The target is the mRNA interferase RelE from Chlamydiota.

Target sequence: MTKKYKIEFNKKCLKDLKKIPPVFRNQIQEKVGQLAGNPRLEGFKKLQGSKKIPLYRVRCGDYRIVYVVNDDVLLILILEIGHRSTIYRNF

Starting antibody Fv, numbered sequentially along each chain: VH: EVQLQQSGAELVKPGASVKISCKASGYTSTNYIMNWVKQSRGKSLEWIGYISGYSGRTNYNQRFKGKATLTVDKSSSTAYIQLNSLTSEDSAVYYCARQELSGDRLREYWGQGTSVTVSS VL: DIVMTQTTSSLSASLGDRVTISCRASQDVSEFLNWYQQKPDGTVKLLLYYTDKLQSGVPSRFSGSGSGTDYSLTISNLEPEDIATYYCQQLWDLPLTFGGGTKLEIK

Predicted complex (target, then binder):
Amino acid sequence: MTKKYKIEFNKKCLKDLKKIPPVFRNQIQEKVGQLAGNPRLEGFKKLQGSKKIPLYRVRCGDYRIVYVVNDDVLLILILEIGHRSTIYRNF
Amino acid sequence: EVQLQQSGAELVKPGASVKISCKASGYTSTNYIMNWVKQSRGKSLEWIGYISGYSGRTNYNQRFKGKATLTVDKSSSTAYIQLNSLTSEDSAVYYCARQELSGDRLREYWGQGTSVTVSS
Amino acid sequence: DIVMTQTTSSLSASLGDRVTISCRASQDVSEFLNWYQQKPDGTVKLLLYYTDKLQSGVPSRFSGSGSGTDYSLTISNLEPEDIATYYCQQLWDLPLTFGGGTKLEIK
């Protein structure tokens, strides 16, 4: 809790957010804000099969937030936000 | 299980302000939104707005901007609505409704309602 | 604003009956629609979210269906505790809006 990570979004991810109803987009943004204080929130999952940089996932209802963490420079890059039935198709 | 307890009924004069509390007990999380809903006698439910538990960010129904102010106190798990410049049209029951997105579920809990009566 | 219309304001049925309550949106709400029960004492609870998903603790005799602009709540095998007013709510866009309600009475 002593570290604060910078949050950055993939450009595609920002476009995908606009397709989500405002009320759920708001709760997703709240969860992303919490990641800045703890990139490994309760219920996170390290995605299996990543060969390059470890991918992480947290849940927000039916939505999933996929991100990478660089602990050396305190950076979180949000790669994808989407419905659990459609997310992971690009990974 | 989350339970919401609202403050008691209010009888007030026109032009006054009132502040209603909504205290959450049980398991509490900052990853929620607190909605506020108005119901005039014999009428449907009307959404006033919500406030985010973590950031305190608000979204208001345009019809209630200037009328209602939403706040949260994270340390006491209590949300508030303040209603200003009251008129008889503000007489209603006011509900808080807490929406949580936890794991892969949506859970929603409602307070018991607070009656506000504005009389001259 | 998305207008939610419940054309039936009051409905009377017998114990054990199956009833359907309709809700129509003024535009496509993509199944982002909830159903609420308000008991005569004013108590409100969520029954269904996202059209057909049951809130925890809600009996399976409650079910939901619909898409686009047309949605319904079905209550099978009516019980005395089902005396209530039922509201739909869209969550597609802000402001969030409710239907006018359907009051269910048991003969």
């Amino acid at each position: 809790m002593t570290k604060k990570y910078k949050i950055e979004f993939n450009k595609k991810c920002l476009k995908d957010l606009k397709k989500i109803p405002p009320v759920f987009r708001n709760q997703i943004q709240e969860k992303v804000g919490q990641l800045a204080g703890n990139p490994r929130l309760e219920g996170f999952k390290k995605l299996q099969g990543s060969k390059k940089i470890p991918l992480y996932r947290v849940r927000c209802g039916d939505y999933r937030i996929v991100y990478v963490v660089n602990d050396d420079v305190l950076l979180i890059l949000i790669l994808e936000i989407g419905h659990r039935s459609t997310i992971y198709r690009n990974f | 299980e989350v339970q919401l307890q609202q403050s008691g009924a209010e009888l007030v004069k026109p032009g006054a302000s009132v502040k209603i509390s909504c205290k959450a007990s049980g398991y509490t999380s900052t990853n929620y939104i607190m909605n506020w809903v108005k119901q005039s006698r014999g009428k449907s439910l009307e959404w006033i707005g919500y406030i985010s538990g973590y950031s305190g960010r608000t979204n208001y129904n345009q019809r209630f901007k200037g009328k209602a102010t939403l706040t949260v106190d994270k340390s006491s798990s209590t949300a508030y609505i303040q209603l200003n410049s009251l008129t008889s049209e503000d007489s209603a029951v006011y509900y808080c409704a807490r929406q949580e997105l936890s794991g892969d579920r949506l859970r929603e809990y409602w307070g018991q309602g607070t009656s506000v009566t504005v009389s001259s | 604003d998305i207008v939610m219309t419940q054309t039936t304001s009051s409905l009377s049925a017998s114990l054990g009956d199956r009833v359907t309550i309709s809700c129509r949106a003024s535009q496509d709400v993509s199944e982002f629609l909830n159903w609420y029960q308000q008991k005569p004492d004013g108590t409100v609870k969520l029954l269904l979210y996202y059209t057909d998903k049951l809130q925890s603790g809600v009996p399976s005799r409650f079910s939901g269906s619909g898409s686009g602009t047309d949605y319904s709540l079905t209550i099978s095998n009516l019980e005395p505790e089902d005396i209530a007013t039922y509201y739909c709510q869209q969550l597609w866009d802000l402001p969030l809006t409710f239907g006018g309600g359907t009051k269910l009475e048991i003969k």

All structures and mutation effects here come from computational prediction, not measurement.

## Design 1: heavy S55N

Heavy S55N scores far below the starting design, which remains the running best. In CDR-H2, heavy Ser55 hydrogen-bonds to target Glu30 through both backbone and hydroxyl. The longer asparagine may not fit this close arrangement, but the variant cannot be placed reliably on the target.

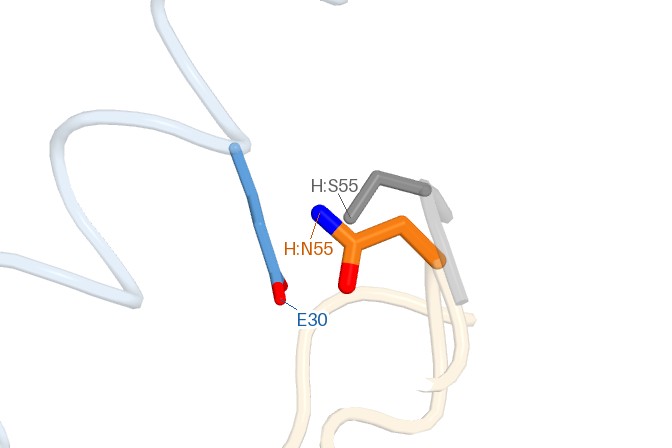
Heavy S55N beside target Glu30, with the old side chain gray, the new one orange and the target blue. The close-ups each come from a single predicted structure, whose polar contacts are dashed; the text counts only contacts that most of the models share.

## Design 2: heavy R57G

With heavy R57G, predicted affinity is essentially unchanged, and the mutation is dropped. Glycine gives up this CDR-H2 arginine's salt bridge to target Glu30 and hydrogen bond to target Asn26. New hydrogen bonds to those same residues, from heavy Ser52 and Tyr50 respectively, may compensate.

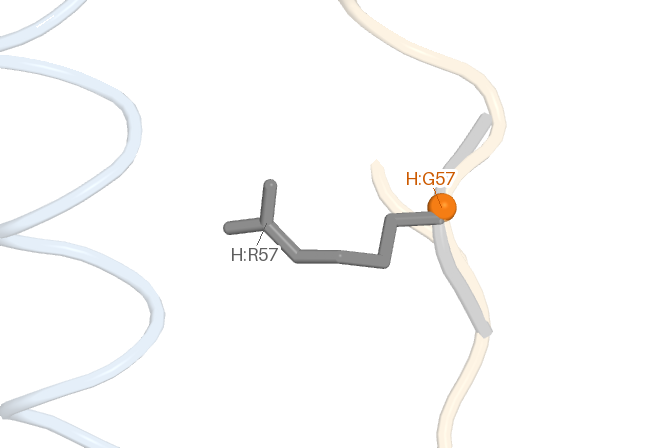
Heavy R57G, with the old binder laid onto the new pose and no target residue near enough to draw.

## Design 3: light K53R/W92L

Light K53R/W92L increases predicted affinity and becomes the running best. In CDR-L2, light Lys53 only grazes target Asp62, whereas arginine forms a salt bridge with it, despite lying near the positive target Arg84. In CDR-L3, leucine retains little of tryptophan's packing against target Pro21. Heavy Thr30 and Tyr54 also gain hydrogen bonds, and neither mutation can be credited alone.

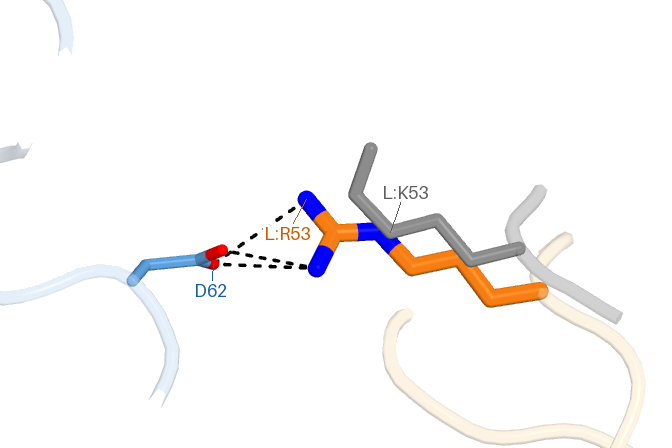
Light K53R beside target Asp62.

## Design 4: heavy D104Y/L106I

The modelled interaction gets much weaker with heavy D104Y/L106I. In CDR-H3, heavy Asp104 forms salt bridges with target Arg59, Arg64 and Arg84. Tyrosine rests against target Arg59 and Arg84 but cannot balance their charge. Isoleucine, branched closer to the backbone, also loses most of heavy Leu106's contact with target Phe24. Either loss could matter.

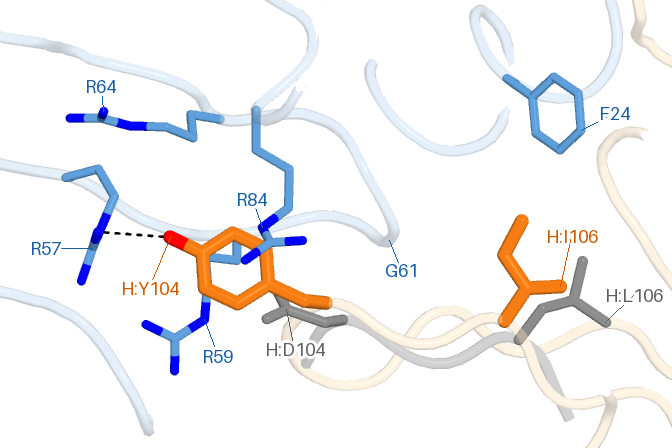
Heavy D104Y/L106I among target residues including Phe24, Arg59, Arg64 and Arg84.

## Design 5: light F32N/R53M

Light F32N/R53M sharply decreases predicted affinity. In the running best, light Phe32 of CDR-L1 covers target Pro21 and Phe24, a nonpolar surface that should suit asparagine poorly. Neutral methionine cannot reproduce light Arg53's salt bridge to target Asp62. Both explanations are inferences, since the variant has no dependable pose.

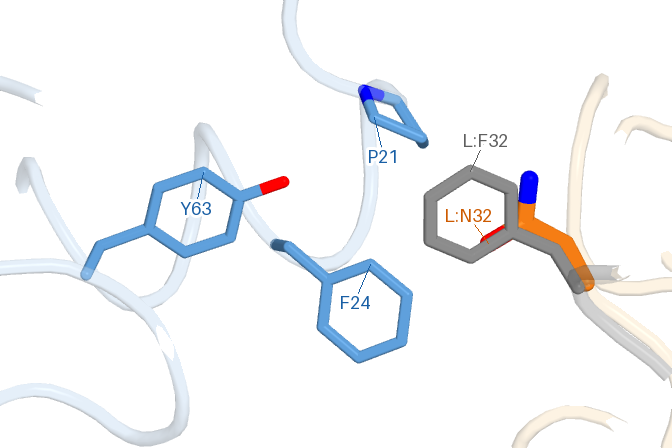
Light F32N laid onto the earlier pose, near target Pro21, Phe24 and Tyr63.

## Design 6: heavy Y50S/L101H

Heavy Y50S/L101H scores far below the running best. Heavy Tyr50 in CDR-H2 lies against target Val23 and Asn26, and heavy Leu101 in CDR-H3 against target Gln27, Cys60 and Gly61. A small serine and a more polar histidine probably disrupt this packing, although their own contacts remain uncertain.

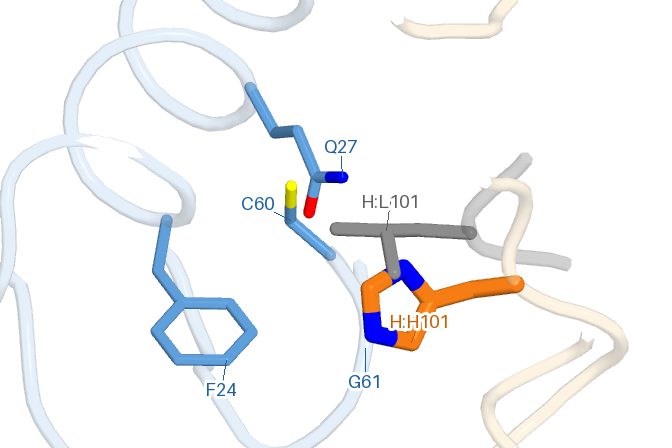
Heavy L101H with target Phe24, Gln27, Cys60 and Gly61.

## Design 7: heavy L106A

Predicted affinity decreases steeply with heavy L106A alone. Leucine at this CDR-H3 position reaches target Phe24, while alanine merely brushes target Asp62. Heavy Thr30 also loses its hydrogen bonds to target Gln34, suggesting that the leucine's hydrophobic contact helps seat the whole antibody.

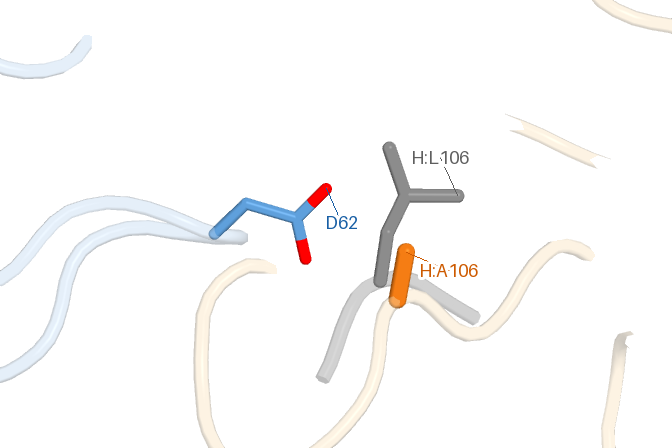
Heavy L106A near target Asp62, with the old binder laid onto the new pose.

## Design 8: heavy S52G/G53S

Heavy S52G/G53S scores about level with the running best and is not kept. Heavy Ser52's hydrogen bond to target Asn26 disappears, and both new CDR-H2 residues only skim target Glu30. Heavy Tyr50 picks up a bond to target Asn26, which may make the original hydroxyl dispensable.

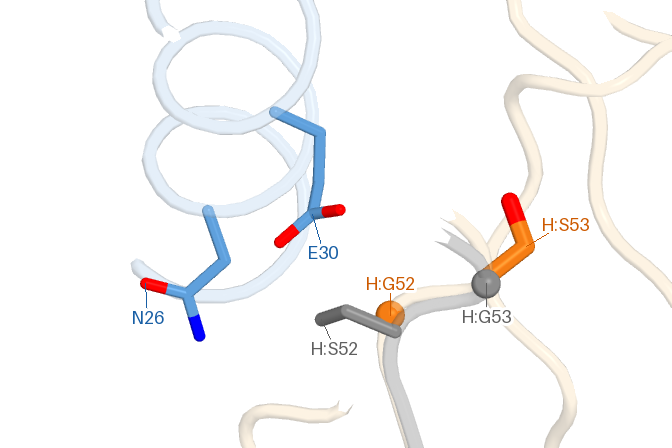
Heavy S52G/G53S beside target Asn26 and Glu30.

## Design 9: heavy G53Y/light R53K

Combining heavy G53Y/light R53K makes the modelled interaction much weaker. The restored light Lys53 keeps the salt bridge to target Asp62, so lost charge pairing is not the explanation. Heavy Gly53 sits at the edge of target Glu30, and tyrosine finds no lasting contact. Its bulk may disturb the loops, as heavy Thr30 and Tyr54 lose hydrogen bonds, but the mutations are not tested separately.

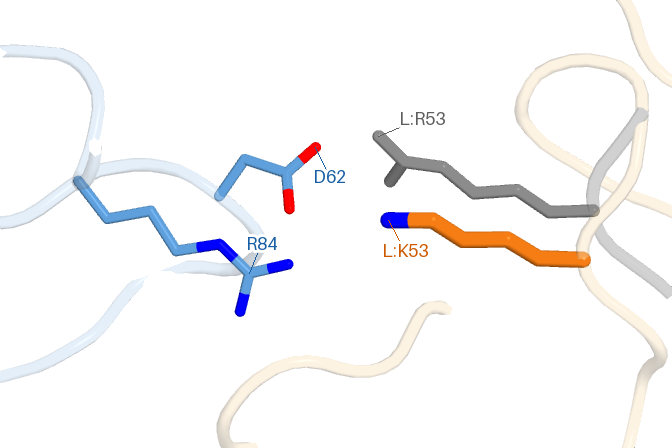
Light R53K with target Asp62 and Arg84.

## Design 10: heavy Y54L/light L91S

For heavy Y54L/light L91S, predicted affinity decreases greatly. Heavy Tyr54 in CDR-H2 contacts target Glu30, Gly33 and Gln34, while light Leu91 in CDR-L3 nestles against target Val23 and Phe24. Serine is plausibly too small and polar for that hydrophobic patch, but with paired mutations and no trustworthy pose, the cause stays unresolved.

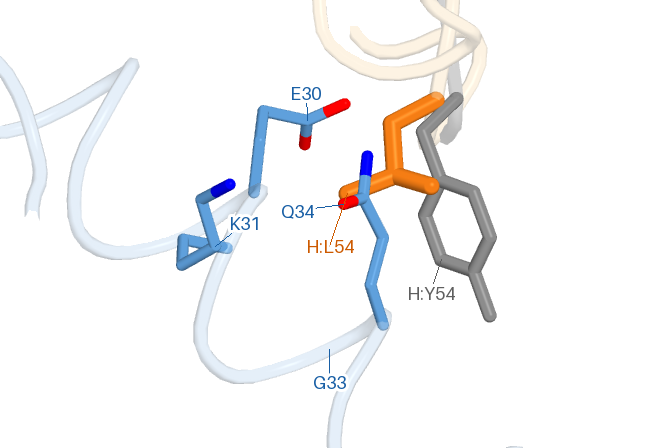
Heavy Y54L laid onto the earlier pose, beside target Glu30, Lys31, Gly33 and Gln34.

## Design 11: light L92G/D93S

Light L92G/D93S scores far below the running best. Light Leu92 and Asp93 make only glancing contact around target Pro22, and the variant's placement is uncertain, so contacts do not explain the result. Glycine might loosen CDR-L3, which also carries light Leu91.

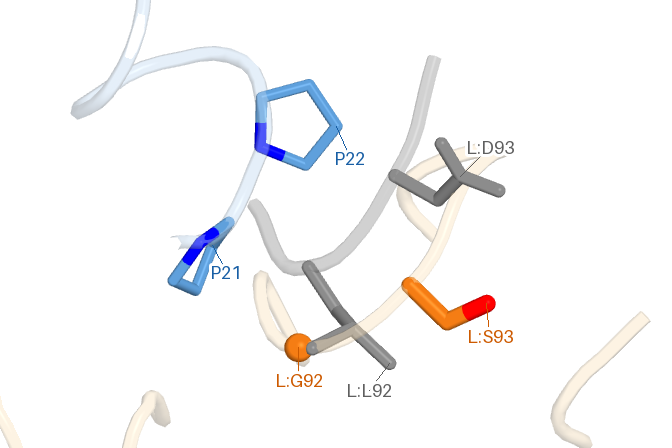
Light L92G/D93S near target Pro21 and Pro22.

## Design 12: heavy N31P

Heavy N31P leaves predicted affinity about the same and is set aside. In CDR-H1, asparagine leans on target Lys31, and the proline ring extends this contact to target Glu30 and Gln34. Heavy Ser29 gains a backbone hydrogen bond to target Gln34, but heavy Thr30 loses its bonds there, so gains and losses may cancel.

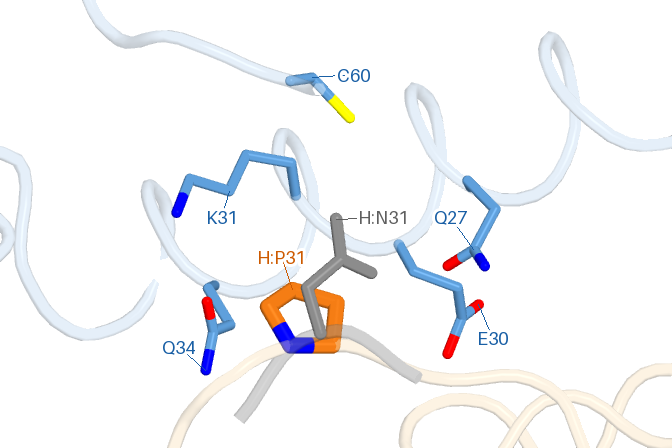
Heavy N31P with target Gln27, Glu30, Lys31, Gln34 and Cys60.

## Design 13: heavy S52G/Y54G

The modelled interaction gets stronger with heavy S52G/Y54G, the new running best. CDR-H2 loses side-chain contacts with target Asn26, Gly33 and Gln34, but heavy Gly54 keeps the backbone hydrogen bond to target Glu30. Heavy Asn31 now bonds to target Gln27 and Gln34, while heavy Thr30 releases the latter. A trimmer loop may settle more easily against the target helix. Tyrosine's loss being tolerated here also casts suspicion on light L91S in design 10.

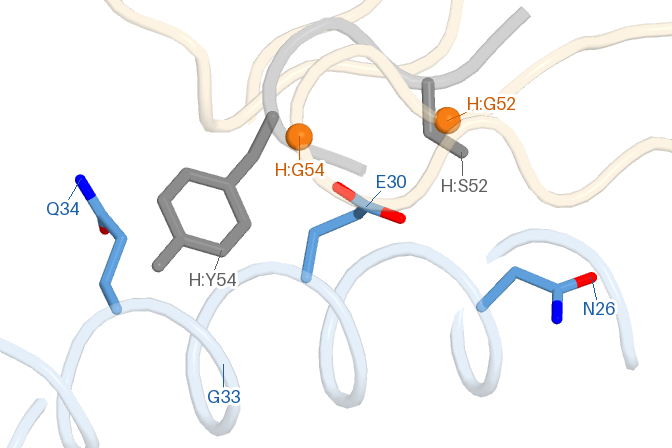
Heavy S52G/Y54G beside target Asn26, Glu30, Gly33 and Gln34.

## Design 14: heavy N31P

On this new background, heavy N31P increases predicted affinity and joins the running best. Proline gives up asparagine's hydrogen bonds and again fits against target Glu30, Lys31 and Gln34. The backbones of heavy Ser29 and Gln99 bond to target Gln34 and Gln27, respectively. Unlike in design 12, heavy Thr30 has no bonds to target Gln34 left to lose, which may explain why the same mutation fares differently.

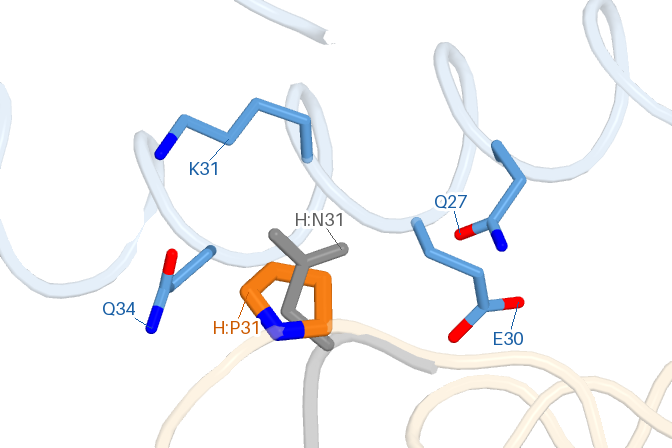
Heavy N31P with target Gln27, Glu30, Lys31 and Gln34.

## Design 15: heavy P31E/I33N

Heavy P31E/I33N makes the modelled interaction far weaker. Yet heavy Glu31 forms a salt bridge with target Lys31, and heavy Asn33 hydrogen-bonds to target Asn26 and the target Val23 backbone. In exchange, CDR-H1 loses packing against target Asn26 and Glu30, and heavy Tyr50 loses its bonds to target Val23 and Asn26. The new polar groups may simply displace existing partners while paying to shed water.

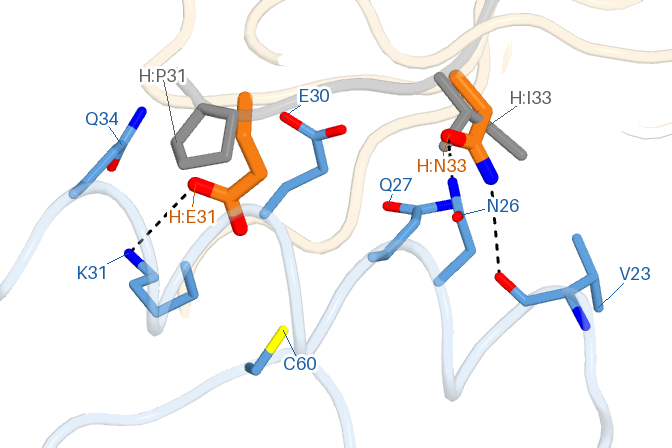
Heavy P31E/I33N among target residues including Val23, Asn26, Glu30 and Lys31.

## What the predictions favor

Design 14 is the best overall and scores far above the start, with a confidently predicted interface. It carries heavy N31P/S52G/Y54G and light K53R/W92L.

Final sequence: VH: EVQLQQSGAELVKPGASVKISCKASGYTSTPYIMNWVKQSRGKSLEWIGYIGGGSGRTNYNQRFKGKATLTVDKSSSTAYIQLNSLTSEDSAVYYCARQELSGDRLREYWGQGTSVTVSS VL: DIVMTQTTSSLSASLGDRVTISCRASQDVSEFLNWYQQKPDGTVKLLLYYTDRLQSGVPSRFSGSGSGTDYSLTISNLEPEDIATYYCQQLLDLPLTFGGGTKLEIK

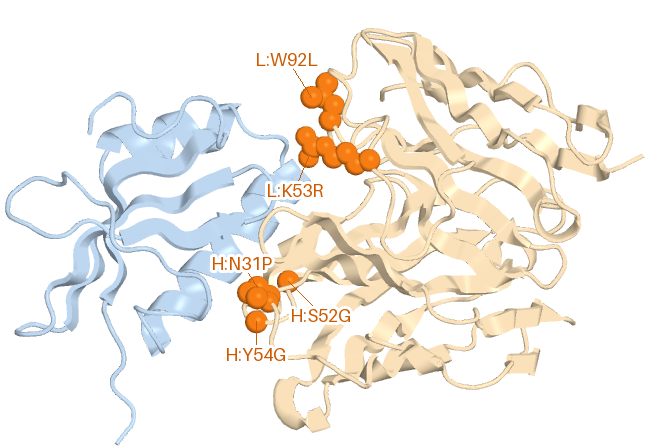
The final complex, with the target pale blue, the binder pale orange and mutated side chains as orange spheres.

The predictions favor substantial hydrophobic side chains over target Pro21 to Phe24, supplied by light Phe32, Leu91 and Leu94 and heavy Leu101 and Leu106. Of these, only heavy Leu106 is tested alone. They also favor complementary charges, with heavy Asp104 facing target Arg59, Arg64 and Arg84, and light Arg53 facing target Asp62.

Along the target helix from Asn26 to Gln34, the preferred arrangement combines packing by heavy Pro31, Ile33 and Tyr50, hydrogen bonds from the compact heavy Ser55, and glycines at heavy positions 52 and 54. The predictions disfavor designs that shrink the core hydrophobic residues or make them polar, neutralize heavy Asp104, enlarge heavy Gly53 or Ser55, or pare down light positions 92 and 93 together.